# Mutations on a four-helix minibinder against a DUF5655 domain

Target, the DUF5655 domain-containing protein from an unclassified Acidobacteriota: MAGRECHHCHEWIEEGAAHDCWTTTEAALTEDLSDDLRDAWERLRETAAAFGDQRIYASGTAIMFSRQSCYFFVRPRRSHLQVCVFLDRAVRAPQVRRVERKSASKLANIIHVRHRDEVEPPITDWLREAYDLPDKLAARAAKPTTRRKSRTKGTGRRVSRG

Starting design, a 71-residue minibinder: DEFERYKHMSLEQLKQLLIDLVFAAALEHGNVEEILEEIKSRISKIKGDSEESKRKVFDIGKSFMRRIRRR

Backbone model:
Amino acid sequence: MAGRECHHCHEWIEEGAAHDCWTTTEAALTEDLSDDLRDAWERLRETAAAFGDQRIYASGTAIMFSRQSCYFFVRPRRSHLQVCVFLDRAVRAPQVRRVERKSASKLANIIHVRHRDEVEPPITDWLREAYDLPDKLAARAAKPTTRRKSRTKGTGRRVSRG
Amino acid sequence: DEFERYKHMSLEQLKQLLIDLVFAAALEHGNVEEILEEIKSRISKIKGDSEESKRKVFDIGKSFMRRIRRR
Repeated sequence: MAGRECHHCHEWIEEGAAHDCWTTTEAALTEDLSDDLRDAWERLRETAAAFGDQRIYASGTAIMFSRQSCYFFVRPRRSHLQVCVFLDRAVRAPQVRRVERKSASKLANIIHVRHRDEVEPPITDWLREAYDLPDKLAARAAKPTTRRKSRTKGTGRRVSRG
Repeated sequence: DEFERYKHMSLEQLKQLLIDLVFAAALEHGNVEEILEEIKSRISKIKGDSEESKRKVFDIGKSFMRRIRRR
């Protein structure tokens, strides 16, 4: 009797029953956002979409921004947007609440955004860094190491450091 | 059939989507590394781009999301 219809799979979901449908929409995930959080979300989405080619998926509880793989995602919450940025480093900044390892090479930097005014540097710089990471790694692998690696290898720097 | 929405993805795209979804959910419950290793292990055994393989991966994803949400 009490319950609702899932707007994705159209199954009736009784009040309190578990429902495992992970198919969702951006609209569904953002429909309960406060005006401030919705404004922040819209600015965040517009900023990220402008970086270049990517796929944006709404699935489960999160909106995923994917290039070759997900470079960040957003989980709308009642009091904030949880923004998870995948970088090859841990960002040391007051905005970063938590760092979790995703793989041998990537760390998730978890940030809470509460207002559109937070959607600016340094957060937007980190999103761009995450978007550009594949290009950065490719450029690093192709670039000759002219200043730091080959020239300074175990030589006169010891005399000058000492 | 919820899977129909994802049939167009390659198997690797679907695996990556699944890992990302499970990671996002696991952040709520504090067992991130353990859960990620488990799902990666389960889906790494599945090969090929057949509908059957993709459906297996999809079903594994639903199982993990159910487990995480019950916490």

The effects described here, like the structures behind them, come from computation; they are plausible predictions that no experiment has checked.

The binder's second helix lies at the centre of the modelled interface. Its Phe23, Ala24 and Leu27 face a nonpolar patch on the target's strands that includes Phe73, Phe86 and Ala108. Positive charge surrounds this patch: the binder's Glu28 pairs with target Arg75 and Arg77, and the binder's Asp20 with target Lys102. Toward one edge, target Trp22 meets Leu18 and Leu21 of helix 2 and Phe58 and Met65 of helix 4.

Each mutant below was built on the current lead, the best design up to that point. A mutant became the new lead only if it scored above the old one.

## Leucine 21 to glutamine

Leu21, in helix 2, packed against target Trp22, Ser59 and Met64, a mixed surface of aromatic, polar and nonpolar groups. The mutation exchanged its nonpolar side chain for a polar amide of similar size.

The mutant scored far above the starting design and became the current lead. Gln21 kept Trp22 and Ser59, gave up Met64 and gained Tyr57. A likely reason is that an amide suits the hydroxyl-bearing Ser59 and Tyr57 better than a purely nonpolar chain does.

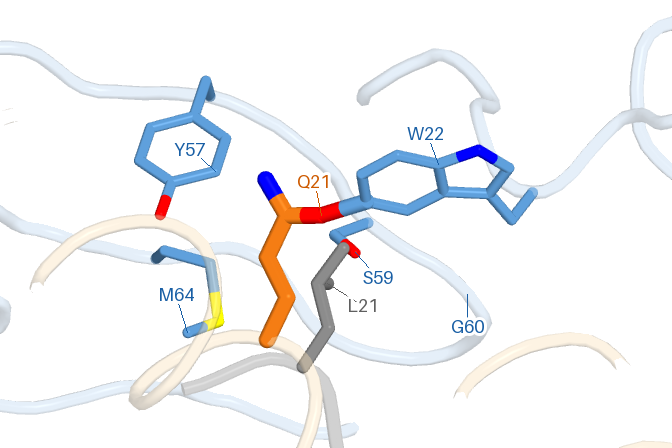
Close-up of leucine 21 to glutamine, with the old side chain in gray, the new one in orange and target residues Trp22, Tyr57, Ser59, Gly60 and Met64 in blue. Each close-up shows one of several predicted models, with close polar atoms joined by dashes; only those that persist from model to model count as bonds in the text.

## Glutamic acid 2 to alanine, aspartic acid 20 to methionine, phenylalanine 23 to isoleucine, glutamic acid 28 to lysine

This mutant carried four mutations. In the lead, Glu2 of helix 1 only grazed target Trp22. Asp20 held the backbone of target Cys70 by a hydrogen bond and Lys102 by a salt bridge. Phe23 packed on Phe73, Phe86, Lys102 and Ala108, while Glu28 bridged Arg75 and Arg77 and hydrogen-bonded to Thr61.

The mutant came out far behind in the prediction, and its placement on the target was too uncertain for new contacts to be read. Two acidic residues facing positive charge were lost, one of them replaced by a lysine, so charge repulsion probably contributed. The four effects cannot be separated here.

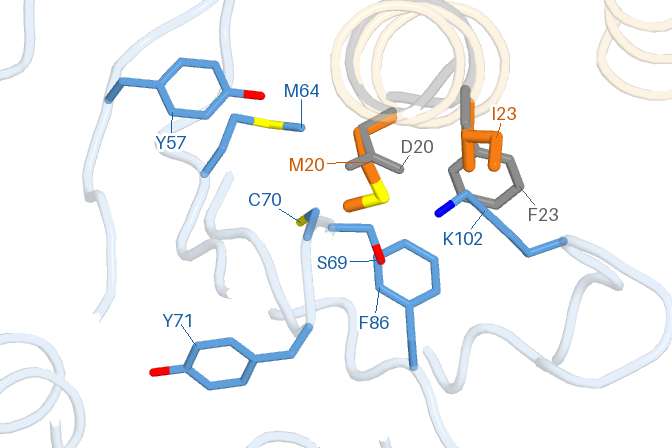
Close-up of phenylalanine 23 to isoleucine and aspartic acid 20 to methionine, laid onto the earlier design's pose, with target residues Tyr57, Met64, Ser69, Cys70, Tyr71, Phe86 and Lys102.

## Glutamic acid 2 to glutamine

Here Glu2 changed alone, losing its negative charge but little of its size. Its only contact had been the light one with target Trp22.

The mutant scored level with the current lead, which stayed in place. Gln2 formed a hydrogen bond to Trp22, yet no predicted gain followed. Perhaps a polar contact at the rim of the interface adds little.

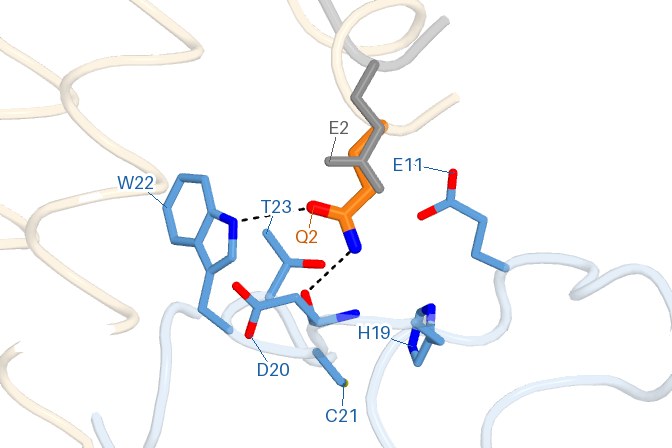
Close-up of glutamic acid 2 to glutamine, with target residues Glu11, His19, Asp20, Cys21, Trp22 and Thr23.

## Alanine 25 to leucine

Ala25 sits in helix 2 and made only slight contact with target Arg75. Leucine is considerably larger.

This mutant scored below the lead. Leu25 touched Arg75 no more firmly than alanine had, while contacts elsewhere on the helix disappeared: Gln16 with Ser69, Gln21 with Tyr57 and Ala24 with Met64. The added bulk may have shifted the helix slightly.

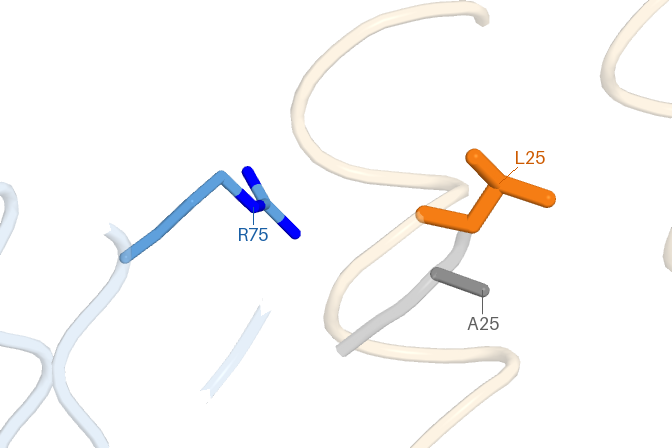
Close-up of alanine 25 to leucine, with target residue Arg75.

## Phenylalanine 23 to isoleucine

This mutation, one of the four combined earlier, was now tried alone. Phe23 packed on target Phe73, Phe86, Lys102 and Ala108; isoleucine is also nonpolar but has no ring.

The change is expected to reduce affinity greatly, so by itself it is enough for a large predicted loss. Ile23 kept Phe86 and Lys102 but lost Phe73 and Ala108, and the Asp20 salt bridge to Lys102 vanished too. New contacts from Leu27 to Phe73, and from Glu33 to Arg101 and Lys102, did not make up the difference. The likely cause is the loss of an aromatic ring from an aromatic-rich site.

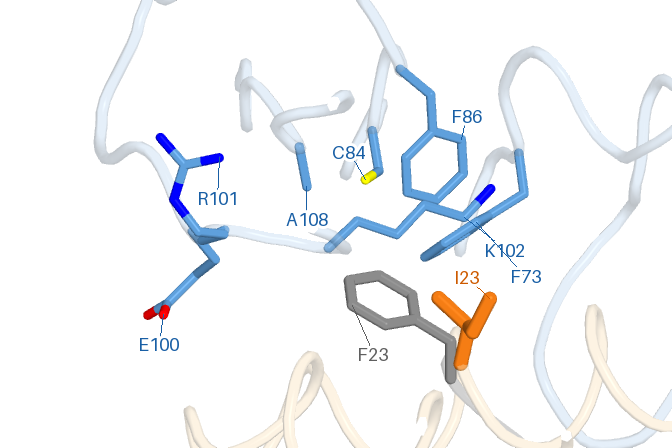
Close-up of phenylalanine 23 to isoleucine, with target residues Phe73, Cys84, Phe86, Glu100, Arg101, Lys102 and Ala108.

## Arginine 69 to isoleucine

Arg69, in helix 4, hydrogen-bonded to the backbone of target Cys21. Isoleucine removes both the charge and the ability to form that bond.

The prediction barely moved, and the lead was retained. Ile69 lightly touched Cys21, Trp22 and Gly60, and Leu27 gained contact with Phe73. These nonpolar contacts may have offset the lost hydrogen bond.

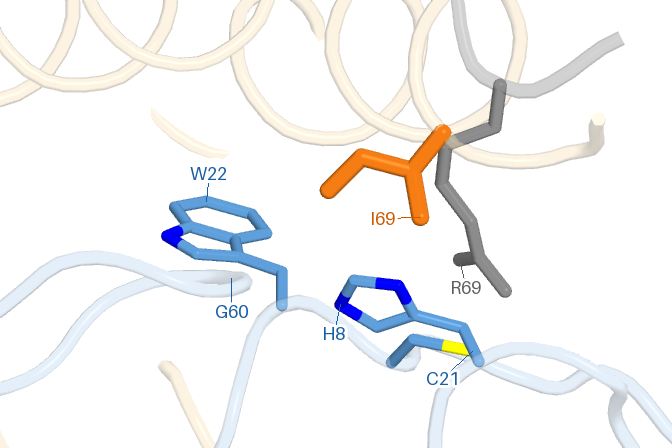
Close-up of arginine 69 to isoleucine, with target residues His8, Cys21, Trp22 and Gly60.

## Glutamic acid 28 to aspartic acid

Glu28 formed salt bridges with target Arg75 and Arg77, packed on Arg75 and hydrogen-bonded to Thr61. Aspartic acid keeps the charge on a shorter side chain.

The mutant came out behind in the prediction. Both salt bridges survived, but the Thr61 bond and the packing on Arg75 did not. Gln21 also lost Tyr57 and Ser59, despite some new contacts elsewhere. It seems that charge alone is not enough here and that the longer side chain matters.

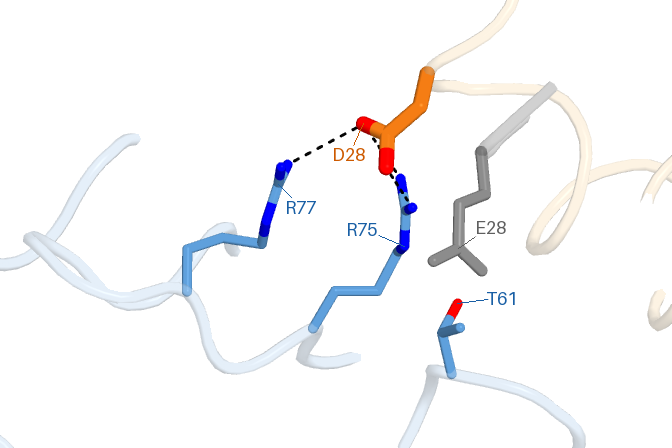
Close-up of glutamic acid 28 to aspartic acid, with target residues Thr61, Arg75 and Arg77.

## Valine 32 to aspartic acid

Val32, in helix 3, lightly touched target Glu100. The mutation put a negative charge in its place.

The mutant scored below the current lead. Asp32 made no lasting contact with the target, and Phe23 lost its packing on Phe73. Repulsion between two acidic side chains, Asp32 and Glu100, is a reasonable explanation.

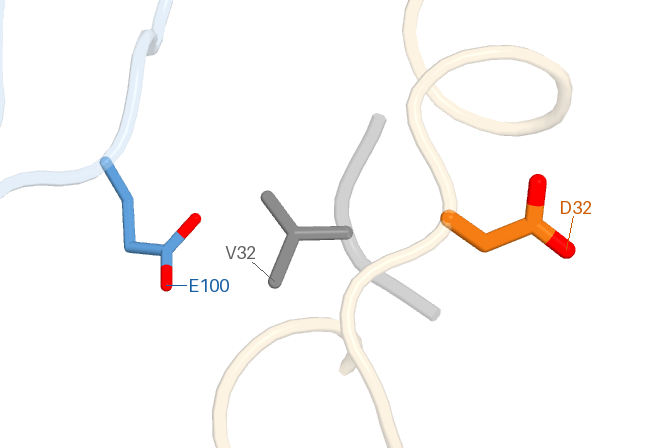
Close-up of valine 32 to aspartic acid, with target residue Glu100.

## Lysine 47 to aspartic acid

Lys47 lies in a loop of the binder and had no lasting contact with the target. The mutation reversed its charge.

The score was essentially unchanged. Asp47 made no lasting contact either, and the only recorded gain was Arg69 packing on Trp22. A position this detached from the interface would be expected to matter little.

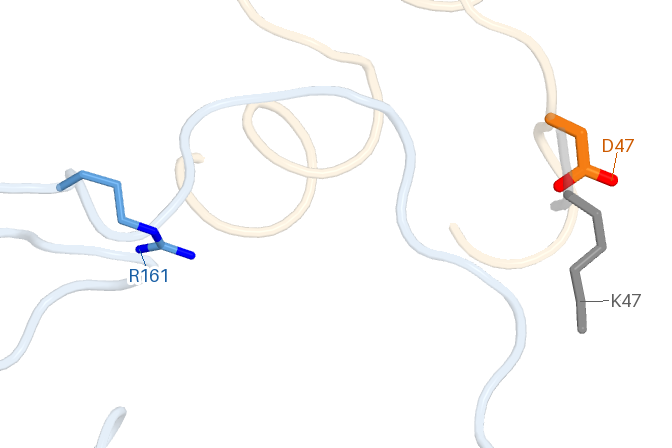
Close-up of lysine 47 to aspartic acid, with target residue Arg161.

## Glutamine 16 to leucine

Gln16, in helix 2, packed on target Ser69. Leucine is of similar size but nonpolar.

This mutant matched the lead without displacing it. Leu16 left Ser69 and lightly touched Gln68. The contact with Ser69 probably contributed little to begin with.

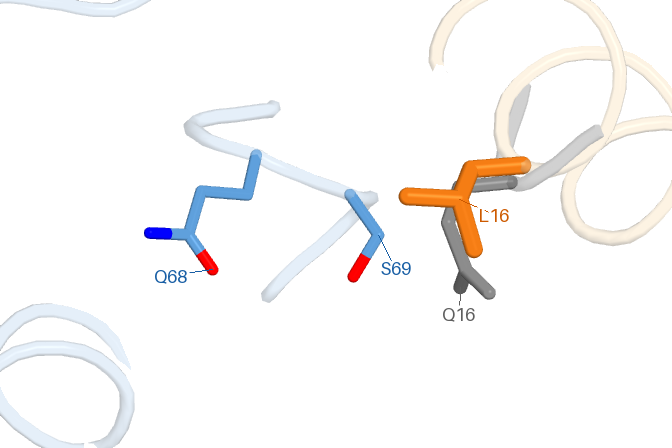
Close-up of glutamine 16 to leucine, with target residues Gln68 and Ser69.

## Lysine 47 to arginine

Position 47 was changed again, this time with its positive charge preserved. The lysine had touched nothing on the target consistently.

Again there was no meaningful difference from the lead, and Arg47 made no lasting contact. With either charge at this position, the prediction stayed the same.

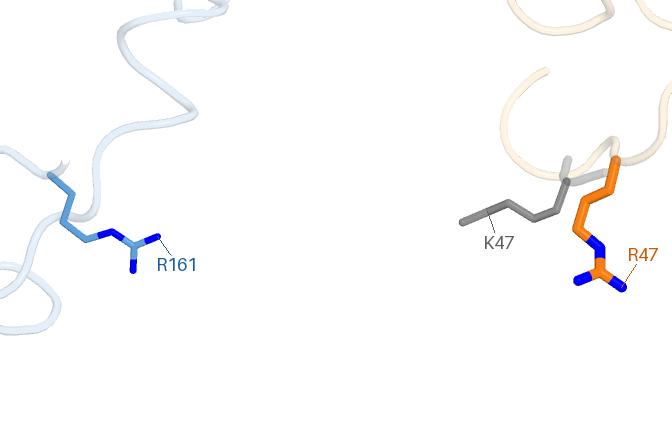
Close-up of lysine 47 to arginine, with target residue Arg161.

## Lysine 62 to histidine

Lys62, in helix 4, lightly touched target Trp22. Histidine offers an aromatic ring that can also form hydrogen bonds.

The mutant ranked alongside the lead, which remained unchanged. His62 both packed on Trp22 and hydrogen-bonded to it, and Leu27 gained contact with Phe73. The contacts do not explain why these additions brought no predicted benefit.

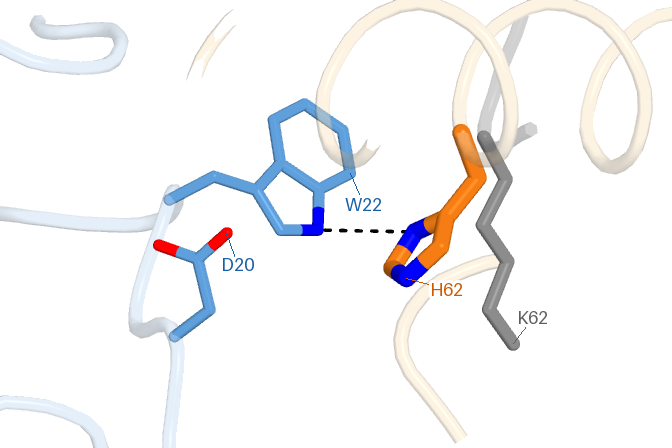
Close-up of lysine 62 to histidine, with target residues Asp20 and Trp22.

## Leucine 18 to glutamine, aspartic acid 20 to phenylalanine, lysine 40 to alanine, arginine 69 to phenylalanine

Four contacting residues changed together. Leu18 packed on target Trp22; Asp20 bonded to the Cys70 backbone and bridged Lys102; Lys40 of helix 3 hydrogen-bonded to the Lys102 backbone; and Arg69 did the same with the Cys21 backbone.

The mutant is expected to reduce affinity greatly, and its modelled placement was too unsure to yield contacts. Losing the acidic partner of Lys102 may have been part of the cause, but this mutant cannot apportion the blame.

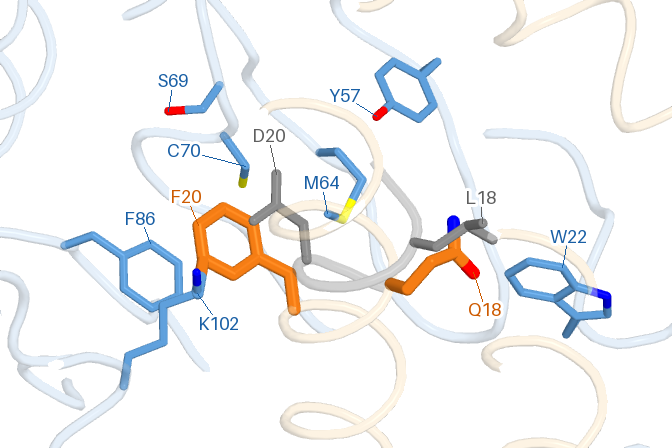
Close-up of aspartic acid 20 to phenylalanine and leucine 18 to glutamine, with target residues Trp22, Tyr57, Met64, Ser69, Cys70, Phe86 and Lys102.

## Glutamic acid 2 to glutamine, leucine 18 to glycine, alanine 25 to tyrosine, arginine 66 to lysine

Glu2 and Ala25 made only slight contacts, with target Trp22 and Arg75 respectively. Leu18 packed on Trp22, and the binder's Arg66, in helix 4, formed a salt bridge with the target's own Asp20.

The mutant fell far below the lead, again without a reliable placement. Glutamine at position 2 had been neutral alone, so the loss more likely lies with the other three mutations or their combination. Glycine leaves no side chain to cover Trp22, which may be one factor.

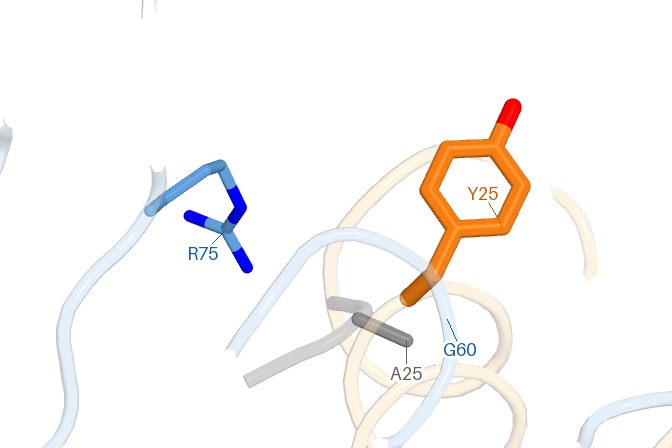
Close-up of alanine 25 to tyrosine, laid onto the earlier design's pose, with target residues Gly60 and Arg75.

## Alanine 24 to threonine

Ala24 packed on target Met64 and Phe73, while its backbone hydrogen-bonded to Arg75. Threonine is somewhat larger and carries a hydroxyl.

The mutant scored far below the lead. Thr24 kept Phe73 and the backbone bond but lost Met64. That single lost contact looks small beside so large a drop; the extra size and polarity may fit poorly in this nonpolar spot.

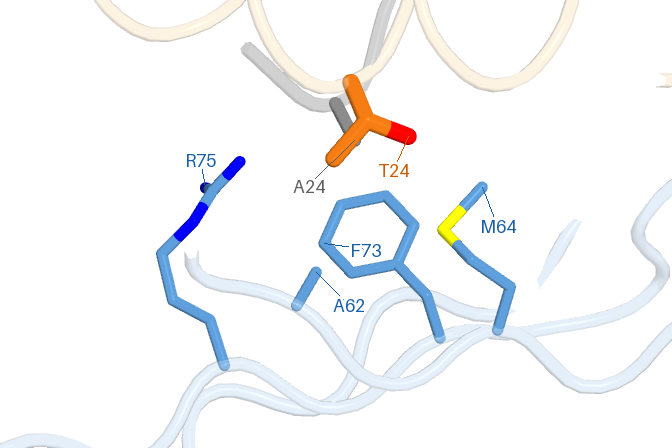
Close-up of alanine 24 to threonine, with target residues Ala62, Met64, Phe73 and Arg75.

## Glutamic acid 2 to glutamine, phenylalanine 23 to tyrosine, leucine 36 to methionine, lysine 56 to isoleucine

In the lead, Glu2 grazed target Trp22, Phe23 packed on Phe73, Phe86, Lys102 and Ala108, and Leu36 of helix 3 packed on Lys102. Lys56, in helix 4, had no lasting contact.

The mutant scored above the lead and replaced it. Tyr23 packed on Phe86 and Lys102 only, Met36 and Ile56 made no lasting contact, and Gln2 lightly touched Asp20, Trp22 and Thr23 of the target. Arg69 gained packing on Trp22. The contacts do not clearly account for the gain, and it cannot be assigned to any one mutation, though glutamine 2 alone had been neutral.

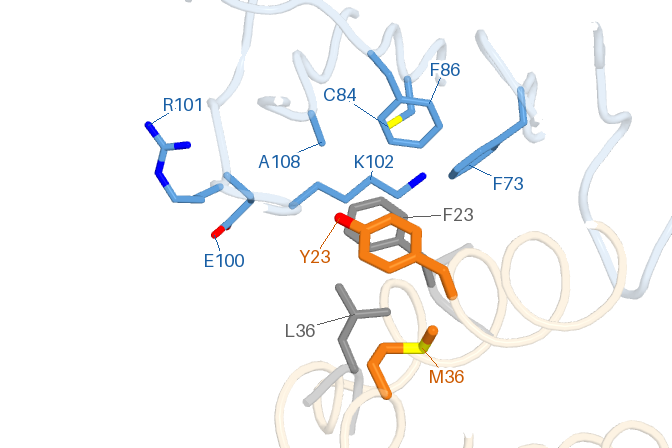
Close-up of phenylalanine 23 to tyrosine and leucine 36 to methionine, with target residues Phe73, Cys84, Phe86, Glu100, Arg101, Lys102 and Ala108.

## The best design

The overall best is this last mutant, which carries glutamine 21 together with the four mutations just described. It is predicted to be far better than the starting design.

Final design: DQFERYKHMSLEQLKQLLIDQVYAAALEHGNVEEIMEEIKSRISKIKGDSEESKRIVFDIGKSFMRRIRRR

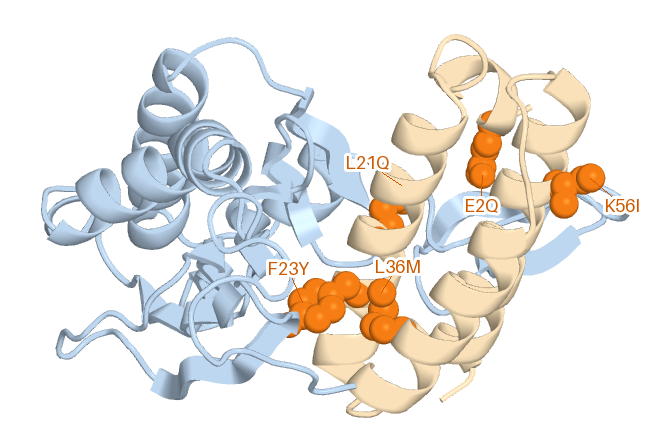
The whole final complex, with the target in pale blue, the binder in pale orange and the side chains that differ from the start as orange spheres.

## What this target wants from a binder

The predictions favor a binder whose second helix carries most of the interface. Position 21 favors a polar amide beside target Trp22, Tyr57 and Ser59. Position 23 favors an aromatic ring against Phe86 and Lys102: isoleucine alone cost a great deal, while tyrosine was accepted in the winning combination. Position 24 favors alanine, since even threonine was heavily penalized. Position 25 also appears to want a small residue, because leucine scored lower and tyrosine appeared in a failed combination.

Position 28 favors glutamic acid, long enough to pack on Arg75 and reach Thr61 while pairing with Arg75 and Arg77. Near target Glu100, position 32 is best kept free of negative charge. Keeping Leu18 on Trp22 and Asp20 by Cys70 seems prudent, but both were tested only in combinations, so their individual worth is unsettled.

Positions 2, 16, 47, 62 and 69 tolerated the single changes tried and offer room for adjustment. A new contact there did not reliably improve the prediction, so the core of helix 2 deserves protection first.